# Nanobody edits against a *Leptonema illini* plasmid stabilization protein

The target was a plasmid stabilization system protein from *Leptonema illini*.

Target sequence: MKRYKFGEHARQELILTTKGYRAISASLSRRFVKEFQATLSTIRQFPEIGVQSYGGAQKFHLDVFKYTIVYIVLDDIVHIVAVAPQRKKPGYWKDRLRNIHQ

Starting nanobody: QVQLVETGGGLVQPGGSLRLSCTASGFTLGNYTSTWYRQAPGKQRELVAVIASRTGRTNYTDSVRGRFTISRDNTKNMVYLQMNSLKPEDTAVYYCNVIGNDSWGQGTQVTVSS

Co-folded model of the target and the binder:
């Protein structure tokens, strides 16, 4: 499995999303985290499974929850760029790639 | 809640082929990213192949790439693993699953031996 790192914005998105589901119910929050972790594990084993996107980033959807993991592989590390709601403007995360290339 | 059934295993000679089938009760497999795992005696269960729910993109562990093909038939609610050019090191119990599901089926035994 490849190592991974959260970008600061992606970490914030995960935290806020998890809190949002927690406010609805603890059970819903746990299901979201479980699916997120399982999806991330698949990406770490098979990083090329995602659809190619802007700037060398890739996207991979969660199945139940309407979120997409946006990531880029650099130096054998999976960098999580966004935990993106599928309803949000496509590519709103593009500017975050500058921070990762630094 | 999810019940997965694997079939199609058996005894086969090196170089042979088998097609494993995965079916599920209580849900539509095509809505989920589906996986095949295998577990050889004394080893941990390992991910072998994946097919993405939305895009149908596939990937494989290096030891089976070019020999195994994961596929899906949504009209039959089935996922398959076509295994060609089988080797003794492919001997294992094979399991299908979907991402995020902690329940496992009985699996199907594949034995590759002279």
């Amino acid at each position: 499995m490849k190592r991974y790192k959260f970008g600061e914005h992606a970490r914030q998105e995960l935290i806020l999303t998890t809190k949002g589901y927690r406010a609805i119910s603890a059970s819903l929050s746990r299901r979201f985290v479980k699916e997120f972790q399982a999806t991330l594990s698949t990406i770490r084993q098979f990083p090329e499974i995602g659809v190619q996107s802007y700037g060398g980033a890739q996207k991979f959807h969660l199945d139940v929850f309407k979120y997409t993991i946006v990531y880029i592989v650099l130096d054998d590390i999976v960098h999580i760029v966004a935990v993106a709601p599928q309803r949000k403007k496509p590519g709103y995360w593009k500017d975050r790639l500058r921070n990762i290339h630094q | 809640q999810v019940q997965l059934v694997e079939t199609g295993g058996g005894l086969v000679q090196p170089g042979g082929s088998l097609r494993l089938s995965c079916t599920a009760s209580g849900f539509t497999l095509g809505n989920y990213t589906s996986t095949w795992y295998r577990q050889a005696p004394g080893k941990q269960r390992e991910l072998v192949a994946v097919i993405a729910s939305r895009t149908g993109r596939t990937n494989y562990t290096d030891s089976v790439r070019g020999r195994f093909t994961i596929s899906r038939d949504n009209t039959k609610n089935m996922v398959y693993l076509q295994m060609n050019s089988l080797k003794p090191e492919d001997t294992a119990v094979y399991y299908c699953n979907v991402i995020g599901n902690d329940s496992w089926g009985q699996g199907t035994q594949v034995t590759v031996s002279s």

All structures and binding outcomes were computed predictions, not measurements.

## 1. T58E and N59Q

In the presence of T58E and N59Q (CDR2, numbered sequentially), predicted binding appeared enhanced. N59 had rested against target F46, whereas the longer Q59 also reached E48 and I49. Position 58 lost its faint touch on I49, making Q59 the likelier contributor, though neither edit was tested alone. Both entered the working design.

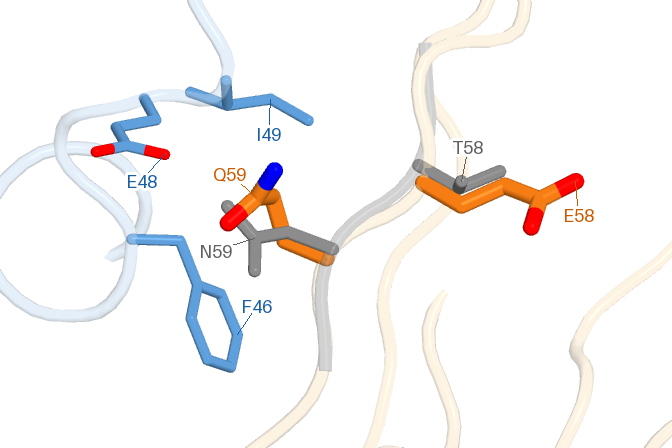
N59Q and T58E beside target F46, E48 and I49, with old side chains gray, new ones orange and target residues blue. Dashes in these pictures mark polar contacts in a single prediction; some don't hold up in repeat predictions, and the text doesn't count them.

## 2. V50M and G100E

The variant with V50M in CDR2 and G100E in CDR3 was predicted to bind far less tightly than the working design. V50 had contacted target F46, and G100 had grazed K34 and A38. No reliable complex emerged, perhaps because one or both larger side chains lacked room.

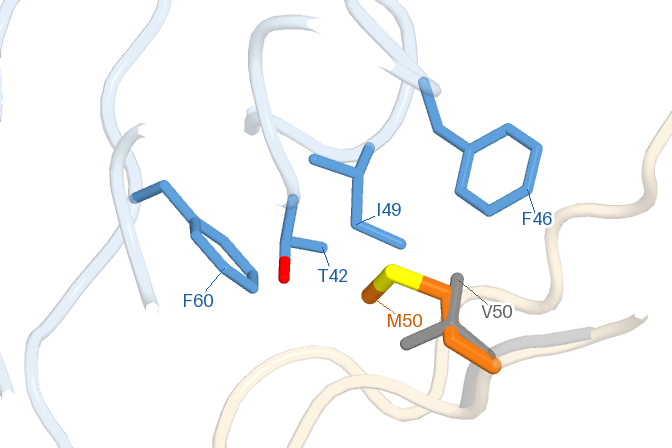
V50M overlaid on the earlier pose, near target T42, F46, I49 and F60.

## 3. T33P

Against the target, the T33P variant performed far worse in prediction than the working design. In CDR1, the T33 backbone had hydrogen-bonded to target D63. Proline lacks an amide hydrogen and constrains the backbone, which might explain why the variant found no clear placement.

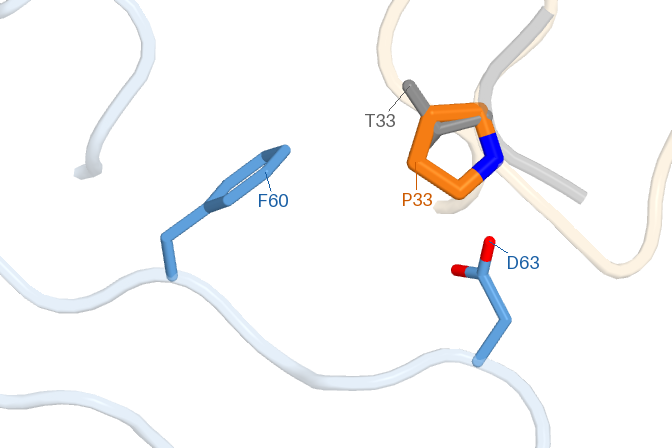
T33P overlaid on the earlier pose, near target F60 and D63.

## 4. T33A and S53T

Incorporating T33A and S53T sharply reduced predicted affinity. The T33 backbone and S53 in CDR2 had both hydrogen-bonded to target D63. Alanine kept the amide and threonine the hydroxyl, yet the binding mode became uncertain, suggesting that side-chain shape also mattered.

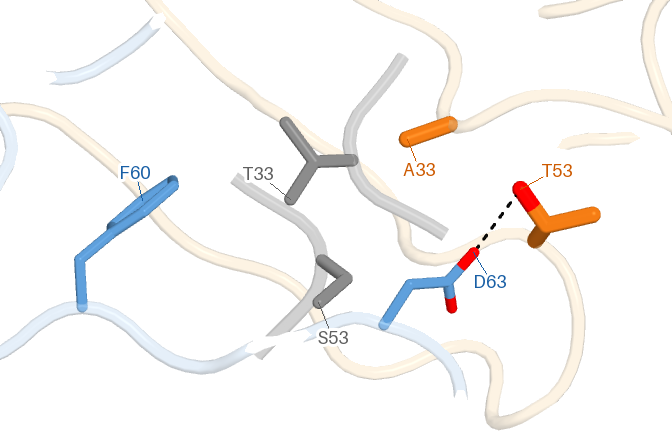
T33A and S53T with target F60 and D63.

## 5. T33Y

The prediction was that T33Y greatly weakened binding. No dependable model showed what became of the backbone bond to target D63. The aromatic ring was plausibly too large for a position so close to the target.

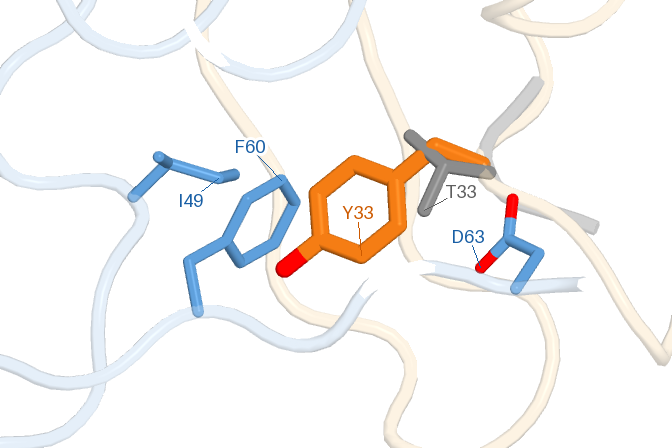
T33Y overlaid on the earlier pose, near target I49, F60 and D63.

## 6. I99F

Introducing I99F lowered modelled binding severely. I99 in CDR3 had nestled against A38 and T42 on a target helix, but the variant could not be placed reliably. Since phenylalanine is also hydrophobic, its size or flat shape was the probable obstacle.

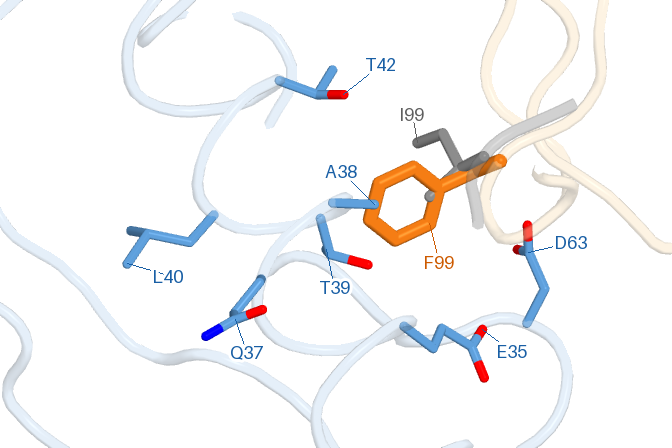
I99F overlaid on the earlier pose, with target residues including A38, T39 and T42.

## 7. Y32W and R57H

With Y32W and R57H present, predicted binding appeared greatly diminished. Y32 in CDR1 had lain against target D63 and V64, while R57 in CDR2 had touched I49 and hydrogen-bonded to the backbone of E48, I49 and G50. Without a convincing complex, tryptophan's bulk and histidine's shorter reach both remained possible causes.

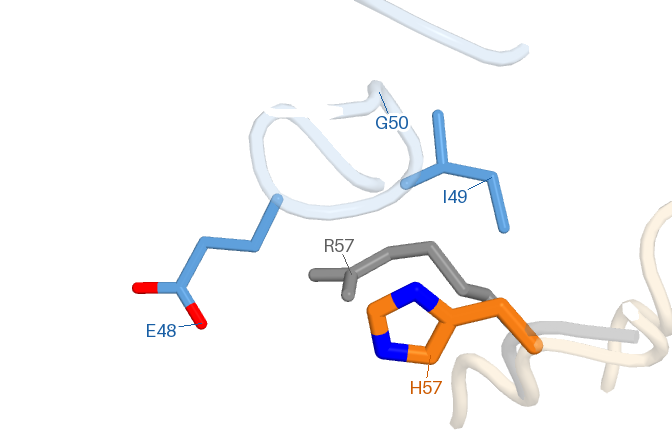
R57H overlaid on the earlier pose, near target E48, I49 and G50.

## 8. S53V and D102L

The S53V and D102L variant was expected to bind far less tightly than the working design. S53 had hydrogen-bonded to target D63, and D102 in CDR3 had formed a salt bridge with target K34. Nonpolar side chains could supply neither interaction, which may have left the complex poorly defined.

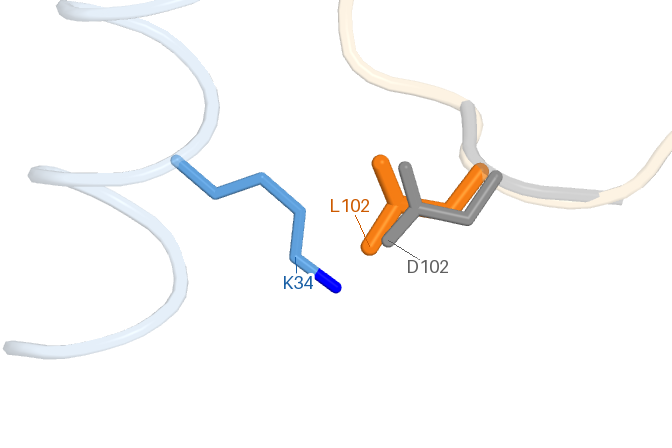
D102L overlaid on the earlier pose, near target K34.

## 9. Y32V and R54G

The variant carrying Y32V and R54G fared far worse in prediction than the working design. Y32 had covered target D63 and V64. R54 in CDR2 had contacted target H61 and hydrogen-bonded to Q86, close to the like-charged K66. No trustworthy placement emerged, so lost contacts or a looser loop possibly outweighed any relief from repulsion.

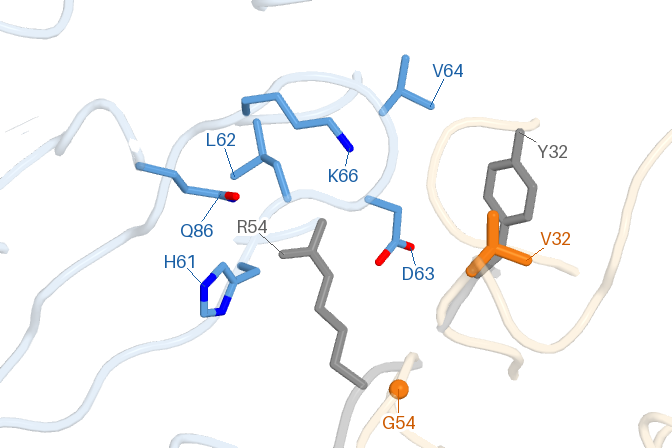
R54G and Y32V overlaid on the earlier pose, near target H61, D63, V64, K66 and Q86.

## 10. Y32R

Incorporating Y32R boosted predicted affinity. Arginine preserved the tyrosine's packing against target D63 and V64 and added a salt bridge to D63. A long side chain ending in a positive charge evidently suited this acidic loop residue. Elsewhere, binder T61 met target F46 and binder T55 left target V51. Y32R joined the working design.

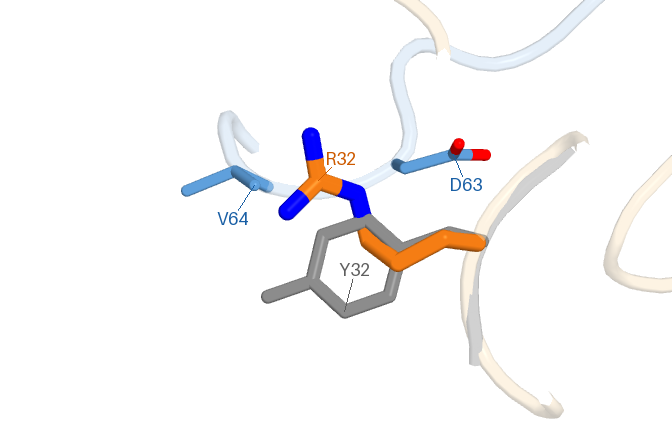
Y32R with target D63 and V64.

## 11. S53E and R54I

The expectation from modelling was that S53E with R54I greatly weakened binding. S53 had bonded to target D63 and R54 had leaned on H61, but the variant's contacts were unresolved. Glutamate might have been repelled by D63, although R54I could also have been responsible.

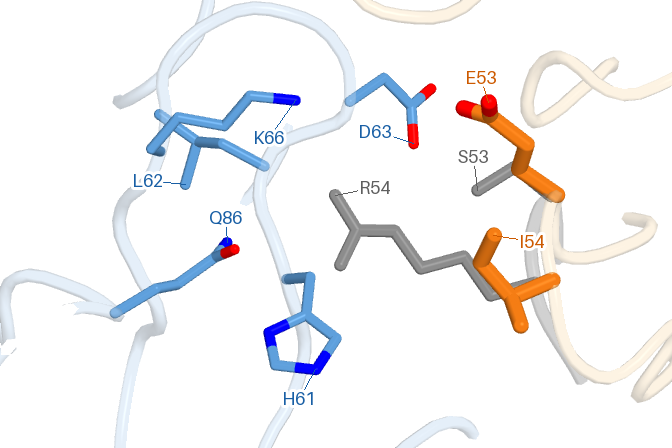
R54I and S53E overlaid on the earlier pose, near target H61, D63, K66 and Q86.

## 12. R57Y and Q59T

Introducing R57Y and Q59T left predicted binding essentially intact. R57 by then contacted only target I49, and tyrosine added E48. T59 kept F46 and traded packing against E48 and I49 for a hydrogen bond to E48. Gains and losses seemingly balanced, and neither edit was retained.

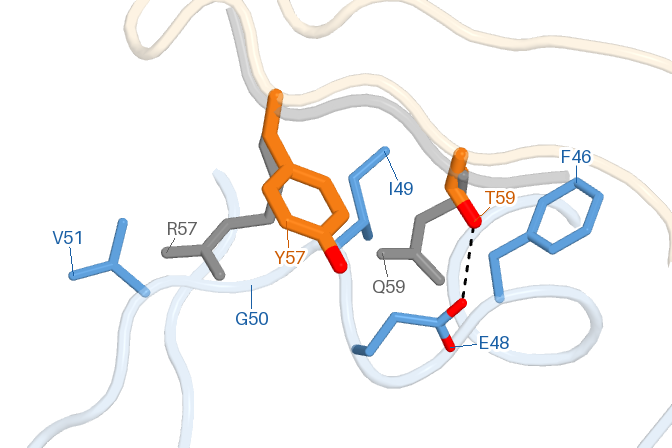
Q59T and R57Y with target F46 and E48 through V51.

## 13. Q59I and G100V

In the presence of Q59I and G100V, computed binding appeared much diminished. I59 met target F46, E48 and I49 as glutamine had, while V100 turned a faint touch on E35 into packing. However, binder R32, V50 and D102 lost packing against target V64, T42 and K34, respectively. Added bulk beside the helix may have displaced the nanobody, though the edits were not separated.

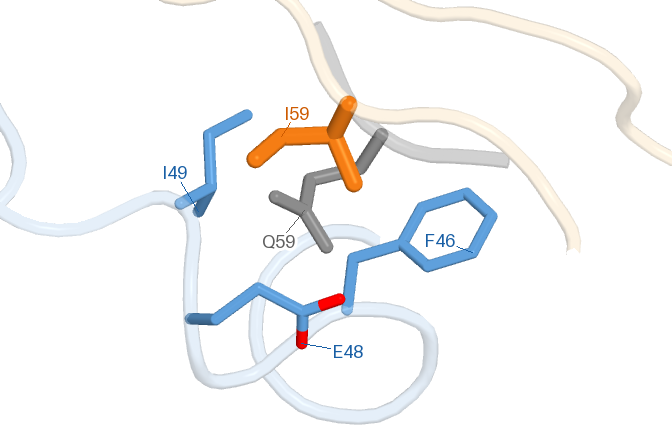
Q59I with target F46, E48 and I49.

## 14. T33K

Taken alone, T33K gave a variant predicted to bind far less tightly than the working design. T33 had bonded to target D63 through both backbone and side chain. Lysine yielded no credible complex despite its complementary charge, suggesting that a compact fit mattered more here.

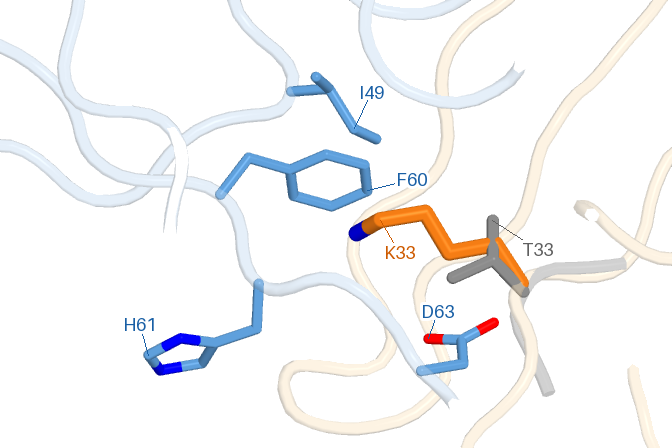
T33K overlaid on the earlier pose, near target I49, F60, H61 and D63.

## 15. R32K and V50K

Against the target, the R32K and V50K variant was modelled as far worse than the working design. R32 had paired with target D63, and V50 had sat against T42 and F46. The new arrangement was uncertain. Burying a charge at position 50 could have been costly, and K32 might not have reproduced arginine's geometry.

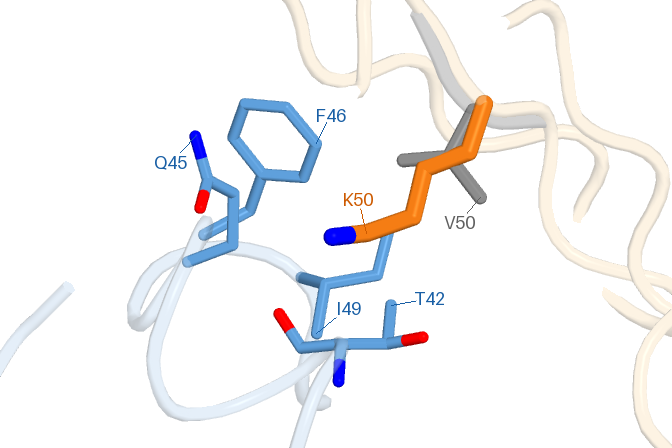
V50K overlaid on the earlier pose, near target T42, Q45, F46 and I49.

## 16. R32L and S53H

Incorporating R32L and S53H reduced expected affinity steeply. Both original residues had engaged target D63, and the variant had no well-defined binding mode. Leucine could not form the salt bridge, and histidine may have crowded the site of serine's hydrogen bond.

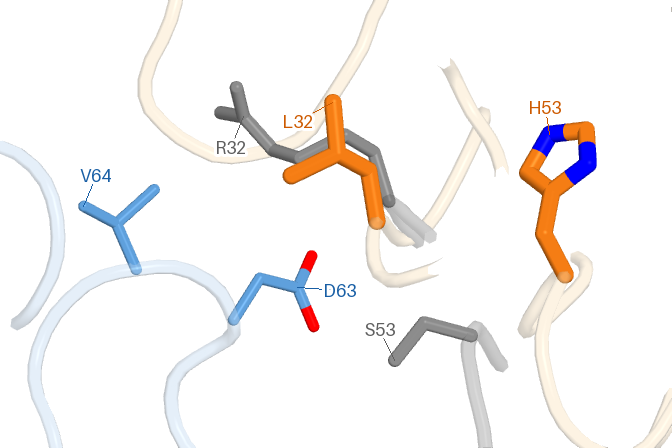
R32L and S53H overlaid on the earlier pose, near target D63 and V64.

## 17. S34N and R57I

The prediction was that S34N with R57I strengthened binding. Position 34 in CDR1 made no lasting target contact before or after, and I57 lay against target I49 as arginine had. Binder T55 gained target V51 and binder I99 exchanged T39 for F60, while binder V50 lost T42. Isoleucine plausibly suited its hydrophobic neighbour, but the contacts did not establish which edit helped. Both entered the working design.

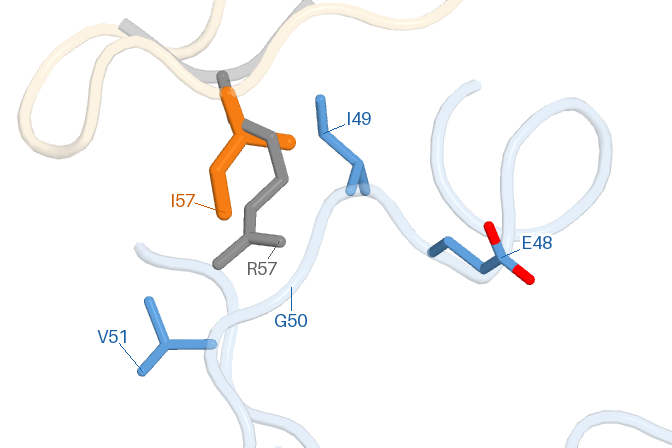
R57I with target E48, I49, G50 and V51.

## 18. I99T

Introducing I99T lowered predicted binding. I99 had spanned target A38, T42 and F60, whereas threonine reached only A38. The smaller, more polar side chain probably underfilled this site, and the edit was dropped.

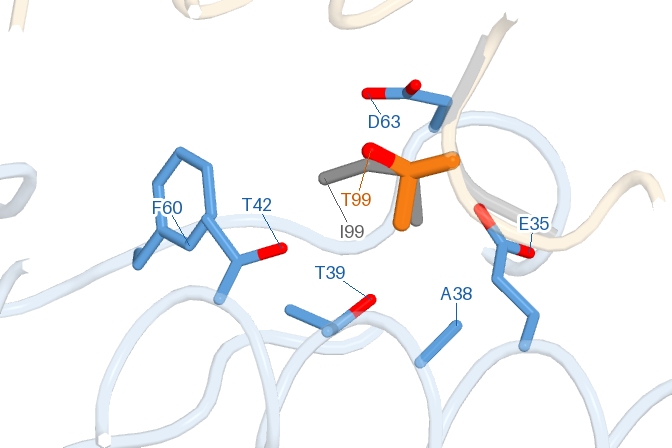
I99T with target residues including A38, T42 and F60.

## The final design and what the predictions favored

The best design carried Y32R, S34N, R57I, T58E and N59Q. It had a confidently modelled interface and was predicted to bind far better than the starting nanobody.

Final sequence: QVQLVETGGGLVQPGGSLRLSCTASGFTLGNRTNTWYRQAPGKQRELVAVIASRTGIEQYTDSVRGRFTISRDNTKNMVYLQMNSLKPEDTAVYYCNVIGNDSWGQGTQVTVSS

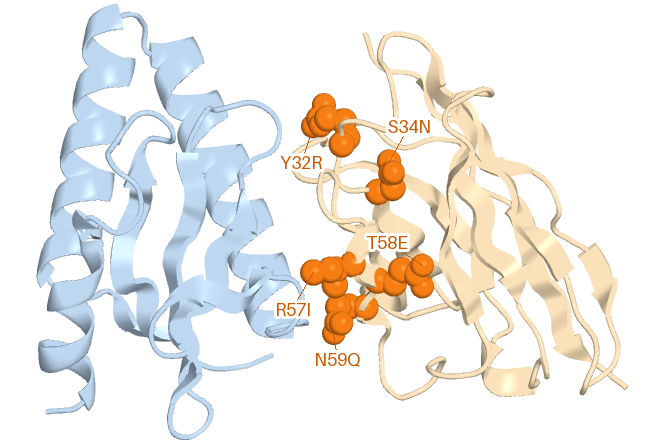
The final complex, with the target pale blue, the binder pale orange and side chains differing from the start as orange spheres.

The predictions favored surrounding target D63 with a salt-bridging arginine at binder position 32 and small hydroxyl-bearing residues at 33 and 53. Around target F46, I49 and F60, they favored a largely aliphatic binder surface of L47, V50, A52 and I57, joined by Q59 and T61. Binder position 99 suited isoleucine over either phenylalanine or threonine. Binder R54 against target H61 and the acidic D102 opposite target K34 were also retained, though neither was tested alone.

Positions 57 and 59 accepted several kinds of side chain. The clearest things to avoid were proline or large residues at 33, and an aromatic or small polar residue at 99. Less certainly, because the evidence came from paired edits, the predictions also disfavored replacing S53, enlarging V50 or G100, and removing the charged side chains of R54 or D102.